# Side-chain changes in a nanobody directed at an EndoU nuclease domain

Target, a bacterial EndoU nuclease domain-containing protein from Bacillota: MDAGGRWQKFVTNSKSQVNKWVEEGLRSGKAQFLPNNQDGSYKIITDLGETIGTRGETKIQTIVGGDGMIWTSYPIK

Starting nanobody (VHH): QVQLVESGGGLVQAGGSLRLSCAASGRNVRILFNGWFRQAPGKERDIVAAIMWIGGNTYYADSVKGRFTISRDNAKNTVYLQMNSLKPEDTAVYYCNALYRYLGSTELYNSWGQGTQVTVSS

The predicted pose of the binder on its target:
Amino acid sequence: MDAGGRWQKFVTNSKSQVNKWVEEGLRSGKAQFLPNNQDGSYKIITDLGETIGTRGETKIQTIVGGDGMIWTSYPIK
Amino acid sequence: QVQLVESGGGLVQAGGSLRLSCAASGRNVRILFNGWFRQAPGKERDIVAAIMWIGGNTYYADSVKGRFTISRDNAKNTVYLQMNSLKPEDTAVYYCNALYRYLGSTELYNSWGQGTQVTVSS
């Protein structure tokens, strides 16, 4: 369900599809690495070139924590 | 699952160099990302450097930029951290990490190595 407002959501509820987009973003040669404002974490941003978010977003942002784990991923403008 | 084995740590004088290696093994896996992390006594584990499998995009913590280089040898399934101009504040246990998936699956997994000690004396 789309919550509207400021909520960023993928166009699908499929966990499998979201994981495919995450992998595509992480392995892309266009991936951009940026610091995050949480302890030891960083962002990986990739334009996937297709609509993945409910507000027309085409970029995926993945947050990797200082523990080396993916903390979250979501579409961004 | 991916097993990671670090090597190359040791004692070195300030200004010296070390090359850390992290050998990965596992069947039917695709590694997406490798990272080097370090943990000094009494401190949390922090990222040092990362490399993406495709394209070779890299990330470096500000404290090591220009001194450390991460690289990967795909034929040997090994990631390296070349550490130059070492300082006493680089003293830590260094851990390698891999984010990977199995072929035919979309599930993502992490593996950590056992760590290798780097000690930089003044």

The site includes a helical stretch of the target bearing Asn19, Glu23, Leu26 and Arg27, strand residues Phe33, Tyr42 and Val64, and a loop around Gly68. Numbering runs sequentially along each chain, without an antibody scheme. All structures and binding effects described here are predicted, not measured. Each step mutates the template, the best design so far, and is compared with it.

## Step 1

Mutating tyrosine 59 to lysine in CDR2 has a negative predicted effect. Tyr59 rests against target Phe33, whereas the variant cannot be placed reliably on the target. A flexible, charged chain is probably a poor substitute for ring-to-ring contact. The template stands.

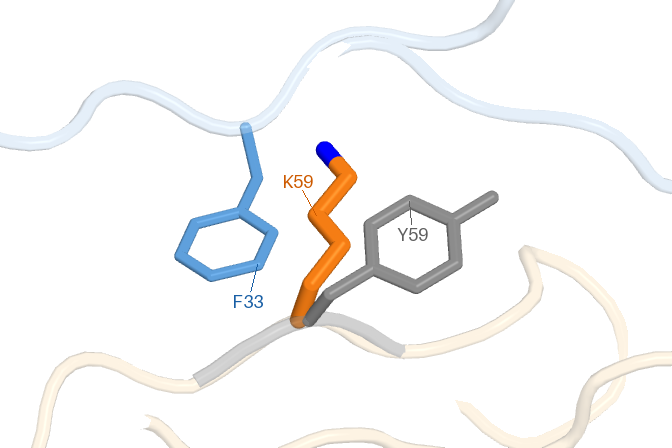
Tyrosine 59 to lysine, laid onto the earlier pose beside target Phe33, with the old side chain gray, the new one orange and the target blue. Dashes in these pictures mark polar contacts in a single prediction; the text goes by what most predictions agree on, which may be fewer bonds.

## Step 2

With phenylalanine 33 changed to alanine in CDR1, computed binding goes down. The ring lies against target Tyr42, and without it no dependable pose emerges, suggesting that nonpolar bulk helps seat this loop. The mutation is dropped.

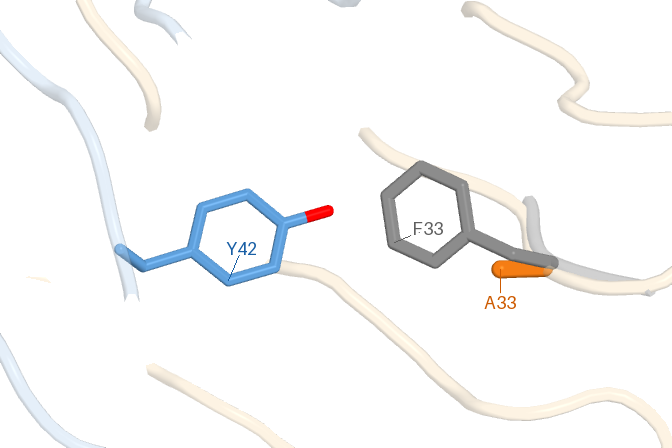
Binder phenylalanine 33 to alanine, with target Tyr42.

## Step 3

Phenylalanine 33 to alanine, isoleucine 54 to glutamate in CDR2 and asparagine 110 to glycine in CDR3 together score about level with the template, which is retained. In a shifted pose, Ala33 only grazes the target, but Glu54 adds a salt bridge to the contact Ile54 makes with target Arg27. Gly110 uses its backbone to bond to target Gly68, as Asn110 does by a hydrogen bond in the template. The charge pair may offset the missing ring.

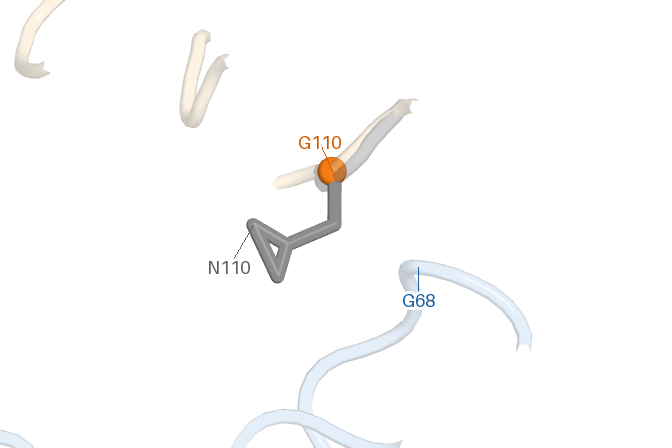
Asparagine 110 to glycine near target Gly68, with the old binder laid onto the new pose.

## Step 4

Combining phenylalanine 33 to alanine, isoleucine 54 to aspartate and asparagine 110 to glycine leaves computed binding essentially unchanged. All three new residues merely brush the target, and Asp54 forms no salt bridge. Binder Thr106 and Leu108 gain contacts with target Ser16 and Ile70, respectively, though it is unclear whether these compensate. The template stays.

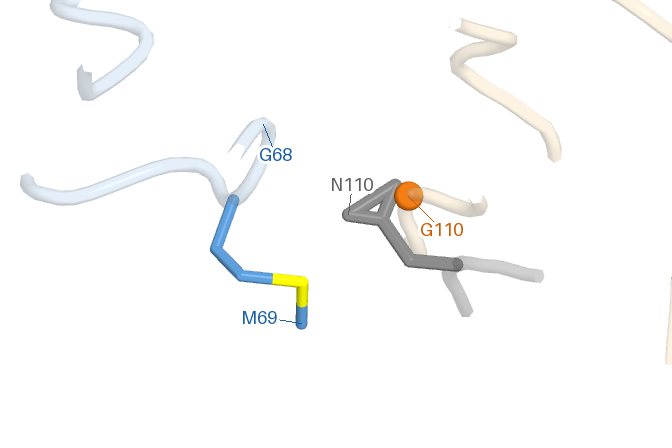
Asparagine 110 to glycine, with target Gly68 and Met69.

## Step 5

Isoleucine 54 to aspartate, paired with glycine 55 to alanine in CDR2, is predicted to boost binding. Asp54 now forms a salt bridge with target Arg27, replacing a nonpolar contact with complementary charge. Ala55 lightly touches target Arg27 to Gly29, where glycine has no steady contact. Since Asp54 makes no such bridge in step 4, its surroundings seem to matter, and neither mutation earns sole credit. Both enter the template.

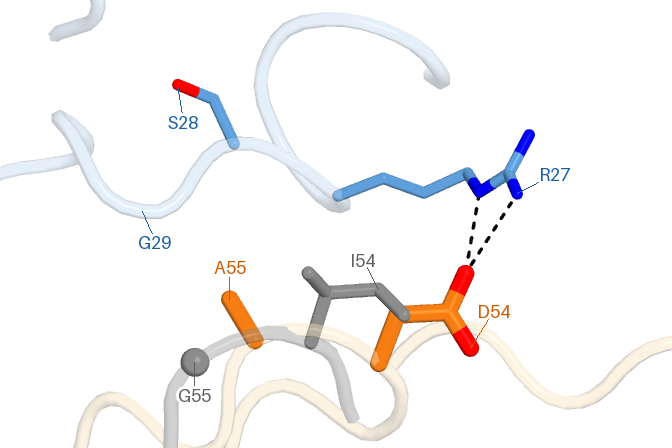
Isoleucine 54 to aspartate and glycine 55 to alanine, with target Arg27, Ser28 and Gly29.

## Step 6

Leucine 99 to tyrosine in CDR3 has a neutral predicted effect. Tyrosine keeps leucine's contact with target Ile70, hydrogen-bonds to its backbone and reaches target Met69. Meanwhile, binder Phe33 trades target Tyr42 and Ile44 for Leu26 and Val64, so gains and losses may cancel. Leucine is kept.

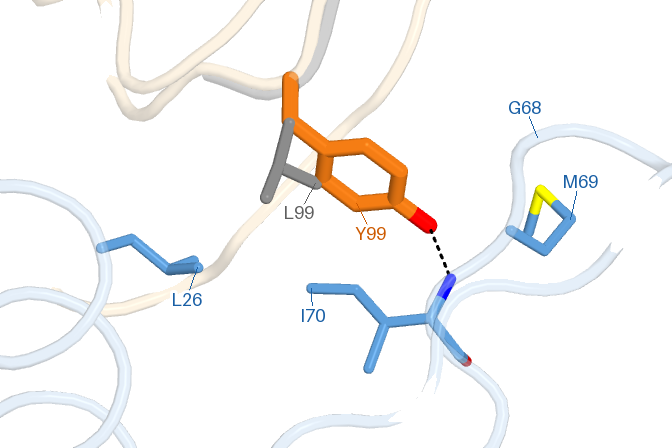
Leucine 99 to tyrosine, with target Leu26, Gly68, Met69 and Ile70.

## Step 7

The variant carrying methionine 52 to threonine in CDR2 scores above the template and replaces it. Methionine touches target Leu26, Ala31, Phe33 and Ile44, while threonine keeps only Phe33. Fewer contacts would not by themselves explain a gain. However, the binder's own Phe33 now reaches target Leu26, so the shorter side chain may let its neighbors settle into this hydrophobic patch.

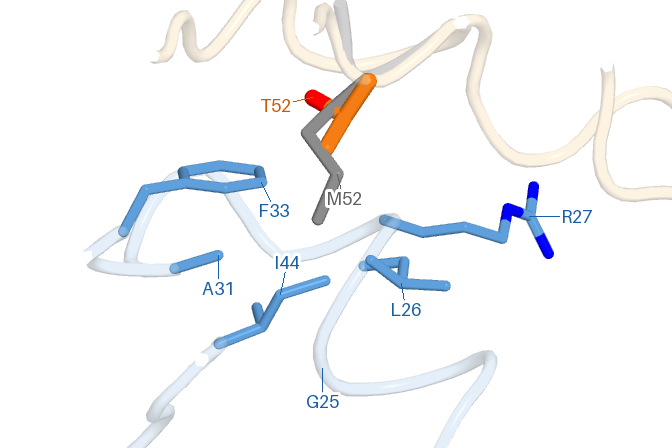
Methionine 52 to threonine, with target residues including Leu26, Ala31, Phe33 and Ile44.

## Step 8

Phenylalanine 33 to tyrosine with asparagine 57 to isoleucine in CDR2 is expected to bind about as well as the template. Tyr33 hydrogen-bonds to target Tyr42 and keeps Leu26, but exchanges Ile44 for Val64. Ile57 preserves asparagine's contact with target Gly29 and adds target Phe33. These changes appear tolerated, but neither is adopted.

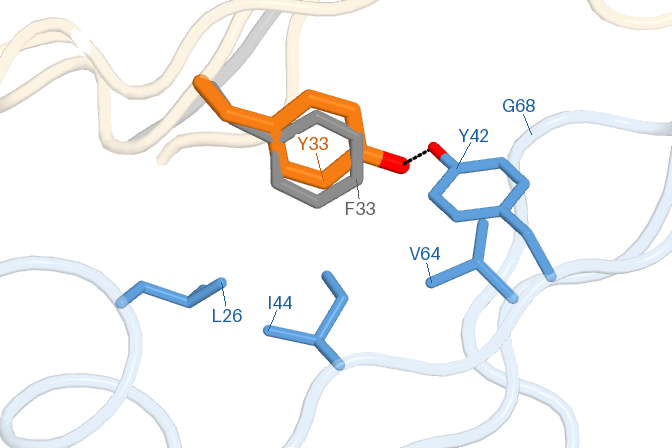
Binder phenylalanine 33 to tyrosine, with target residues including Leu26, Tyr42 and Val64.

## Step 9

On mutating phenylalanine 33 to leucine, computed binding goes up sharply. The ring contacts target Leu26, Tyr42 and Ile44, whereas leucine settles against target Phe33. Nearby, binder Arg30 and Leu32 gain contact with target Arg27, and binder Ala50 with target Tyr42. Leucine plausibly retains enough hydrophobic bulk, which alanine lacks, while allowing a closer fit than an aromatic ring. This variant becomes the template.

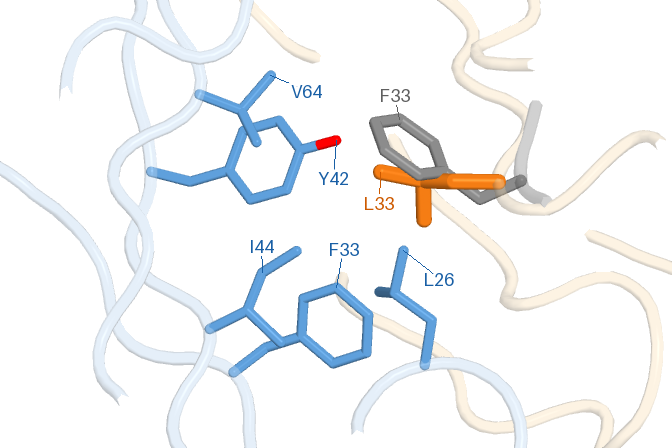
Binder phenylalanine 33 to leucine, with target Leu26, Phe33, Tyr42, Ile44 and Val64.

## Step 10

Tyrosine 102 to arginine in CDR3 makes no appreciable difference to predicted binding. Neither residue holds a steady contact with the target, which probably explains why such different chemistry matters so little. The template is unchanged.

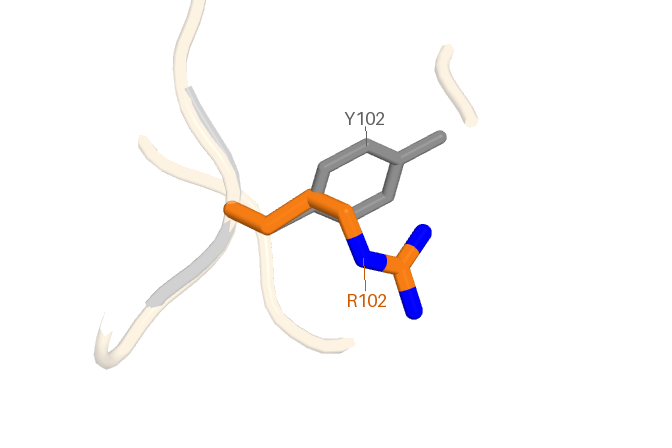
Tyrosine 102 to arginine, with no target residue close enough to be drawn.

## Step 11

Threonine 52 to glutamate, leucine 99 to isoleucine and threonine 106 to serine in CDR3 are jointly predicted to diminish binding. Ser106 preserves threonine's contacts with target Ser16, Asn19 and Lys20, and Ile99 adds target Val64 to Ile70. Glu52, like threonine, lies against target Leu26 and Phe33, but brings a charge to that nonpolar surface. This is a plausible cost, although it is not isolated, and CDR1 also loses contact with target Arg27. All three are discarded.

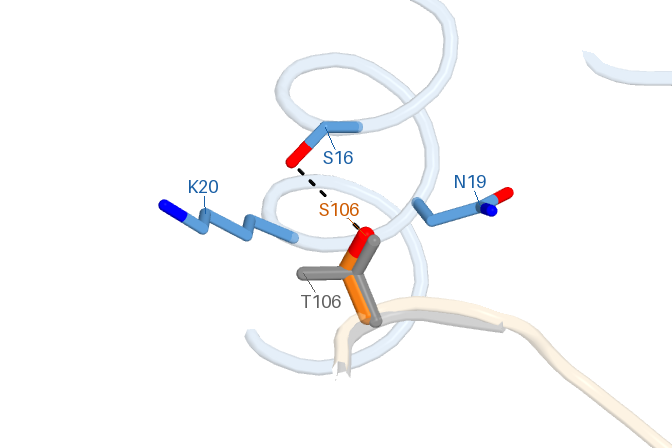
Threonine 106 to serine, with target Ser16, Asn19 and Lys20.

## Step 12

Asparagine 34 to methionine in CDR1, tyrosine 109 to arginine in CDR3 and asparagine 110 to glycine yield what is expected to be a stronger binder. Met34 just reaches target Tyr42, and Arg109 target Asp67 and Gly68, from positions previously without steady contact. Gly110 exchanges asparagine's contacts with target Gly68 and Met69 for a backbone hydrogen bond with Asp67. Binder Leu33 gains target Tyr42, and framework Phe37 moves from target Gly66 to Gly40 and Ser41. Glycine may let the backbones approach, but the gain belongs to the trio, which joins the template.

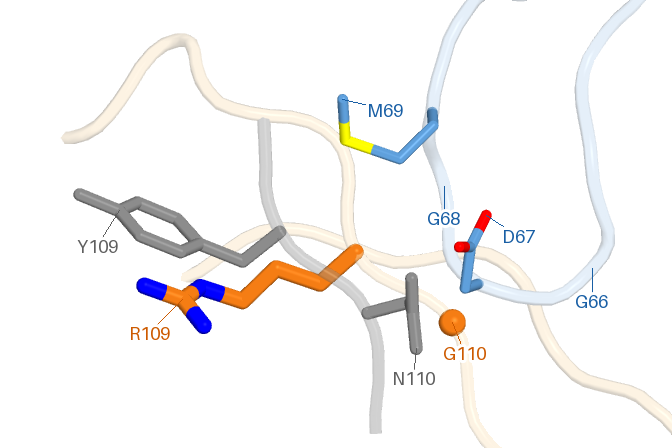
Asparagine 110 to glycine and tyrosine 109 to arginine, with target Gly66 to Met69.

## Step 13

For asparagine 57 to proline with tyrosine 59 to arginine, the predicted effect is strongly negative. Pro57 loses asparagine's contact with target Gly29 and may constrain the loop. Arg59 still touches target Phe33 but gives up Leu34. As in step 1, a positive charge seems a poor replacement for the ring, though proline may share the cost. The template is retained.

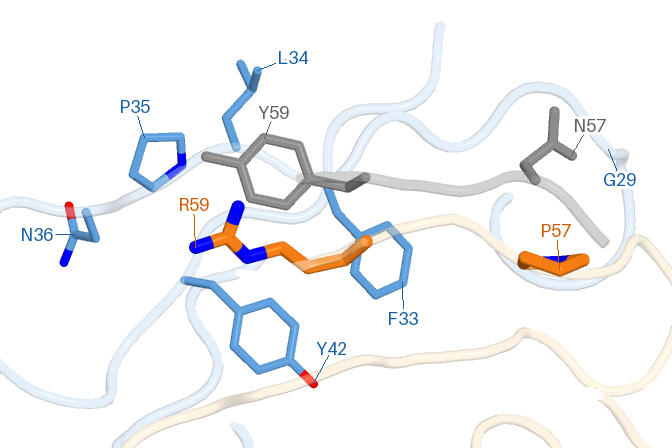
Tyrosine 59 to arginine and asparagine 57 to proline, with target residues including Gly29, Phe33 and Leu34.

## Step 14

Leucine 33 to valine plus threonine 52 to asparagine scores far below the template and is set aside. The shorter Val33 keeps target Leu26 and Phe33 but loses Tyr42. Asn52 retains threonine's partners and adds a hydrogen bond to the backbone of target Leu26. The pose shifts, and framework Phe37 leaves target Gly40 and Ser41. The extra bond apparently cannot repay the disturbed packing.

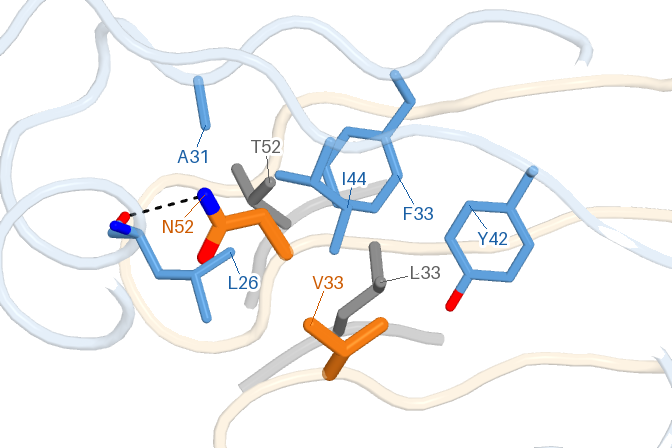
Leucine 33 to valine and threonine 52 to asparagine, with target residues including Leu26, Phe33 and Tyr42.

## Step 15

Computed binding goes down steeply with leucine 33 to serine and arginine 101 to glutamate in CDR3. Small, polar Ser33 loses target Leu26 and Tyr42, keeping only Phe33. The salt bridge between binder Arg101 and target Glu23 gives way to two neighboring negative charges. Either change could be costly, even though binder Arg30 now pairs with Glu23. Neither is kept.

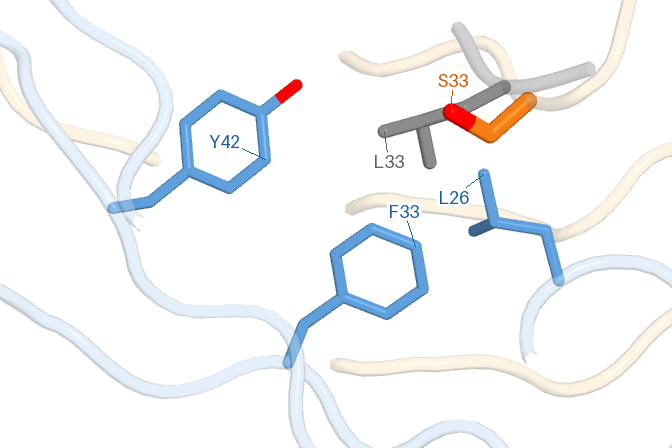
Leucine 33 to serine, with target Leu26, Phe33 and Tyr42.

## Step 16

Leucine 32 to tyrosine in CDR1 with alanine 50 to valine in CDR2 is expected to give a much weaker binder. Tyr32 keeps leucine's contacts with target Glu23, Leu26 and Arg27, and adds a hydrogen bond to Glu23. Val50 contacts target Phe33 instead of Tyr42. The pose shifts, and framework contacts with target Asp39 to Ser41 disappear, suggesting that the added bulk displaces the binder. The template stands.

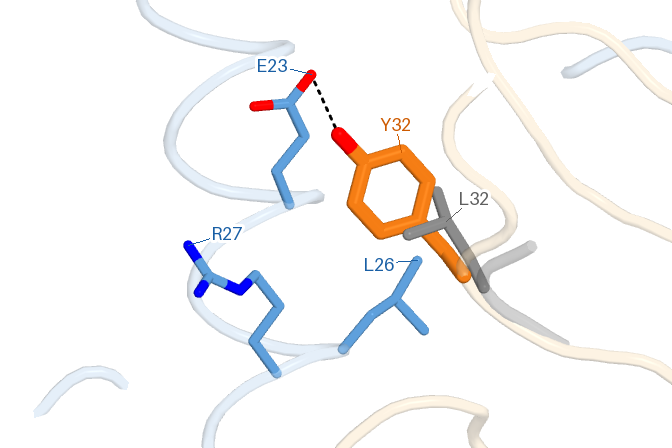
Leucine 32 to tyrosine, with target Glu23, Leu26 and Arg27.

## The resulting design and what the target favors

The best design is the template from step 12: QVQLVESGGGLVQAGGSLRLSCAASGRNVRILLMGWFRQAPGKERDIVAAITWDAGNTYYADSVKGRFTISRDNAKNTVYLQMNSLKPEDTAVYYCNALYRYLGSTELRGSWGQGTQVTVSS

It differs from the start at Leu33, Met34, Thr52, Asp54, Ala55, Arg109 and Gly110. It is expected to be a far stronger binder, and its interface is predicted with confidence.

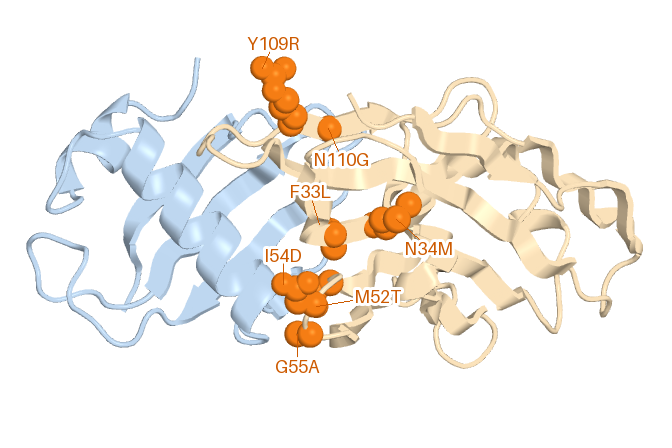
The final complex, with the target pale blue, the binder pale orange and side chains that differ from the start as orange spheres.

The predictions favor a well-fitted hydrophobic center against target Leu26, Phe33 and Tyr42. The clearest single-mutation evidence supports leucine at binder position 33, compact threonine at 52 and tyrosine at 59. Combined mutations also suggest keeping binder Leu32 and a small residue at 50.

Around that center, the models favor complementary charges, with binder Asp54 facing target Arg27 and binder Arg101 facing target Glu23. Binder Leu99 and Leu108 supply nonpolar contacts, Thr106 hydrogen-bonds to the target helix, and Gly110 meets the backbone of target Asp67. Framework Phe37, Ile47 and Trp112 extend the interface around target Gly40, Tyr42 and Gly66.

The predictions argue against very small side chains at binder position 33 and positive charge at 59. Less certainly, because these changes came in combinations, they disfavor negative charge at 52 or 101, proline at 57, and added bulk at 32 and 50. Overall, they reward fit and matched charge more consistently than extra hydrogen bonds.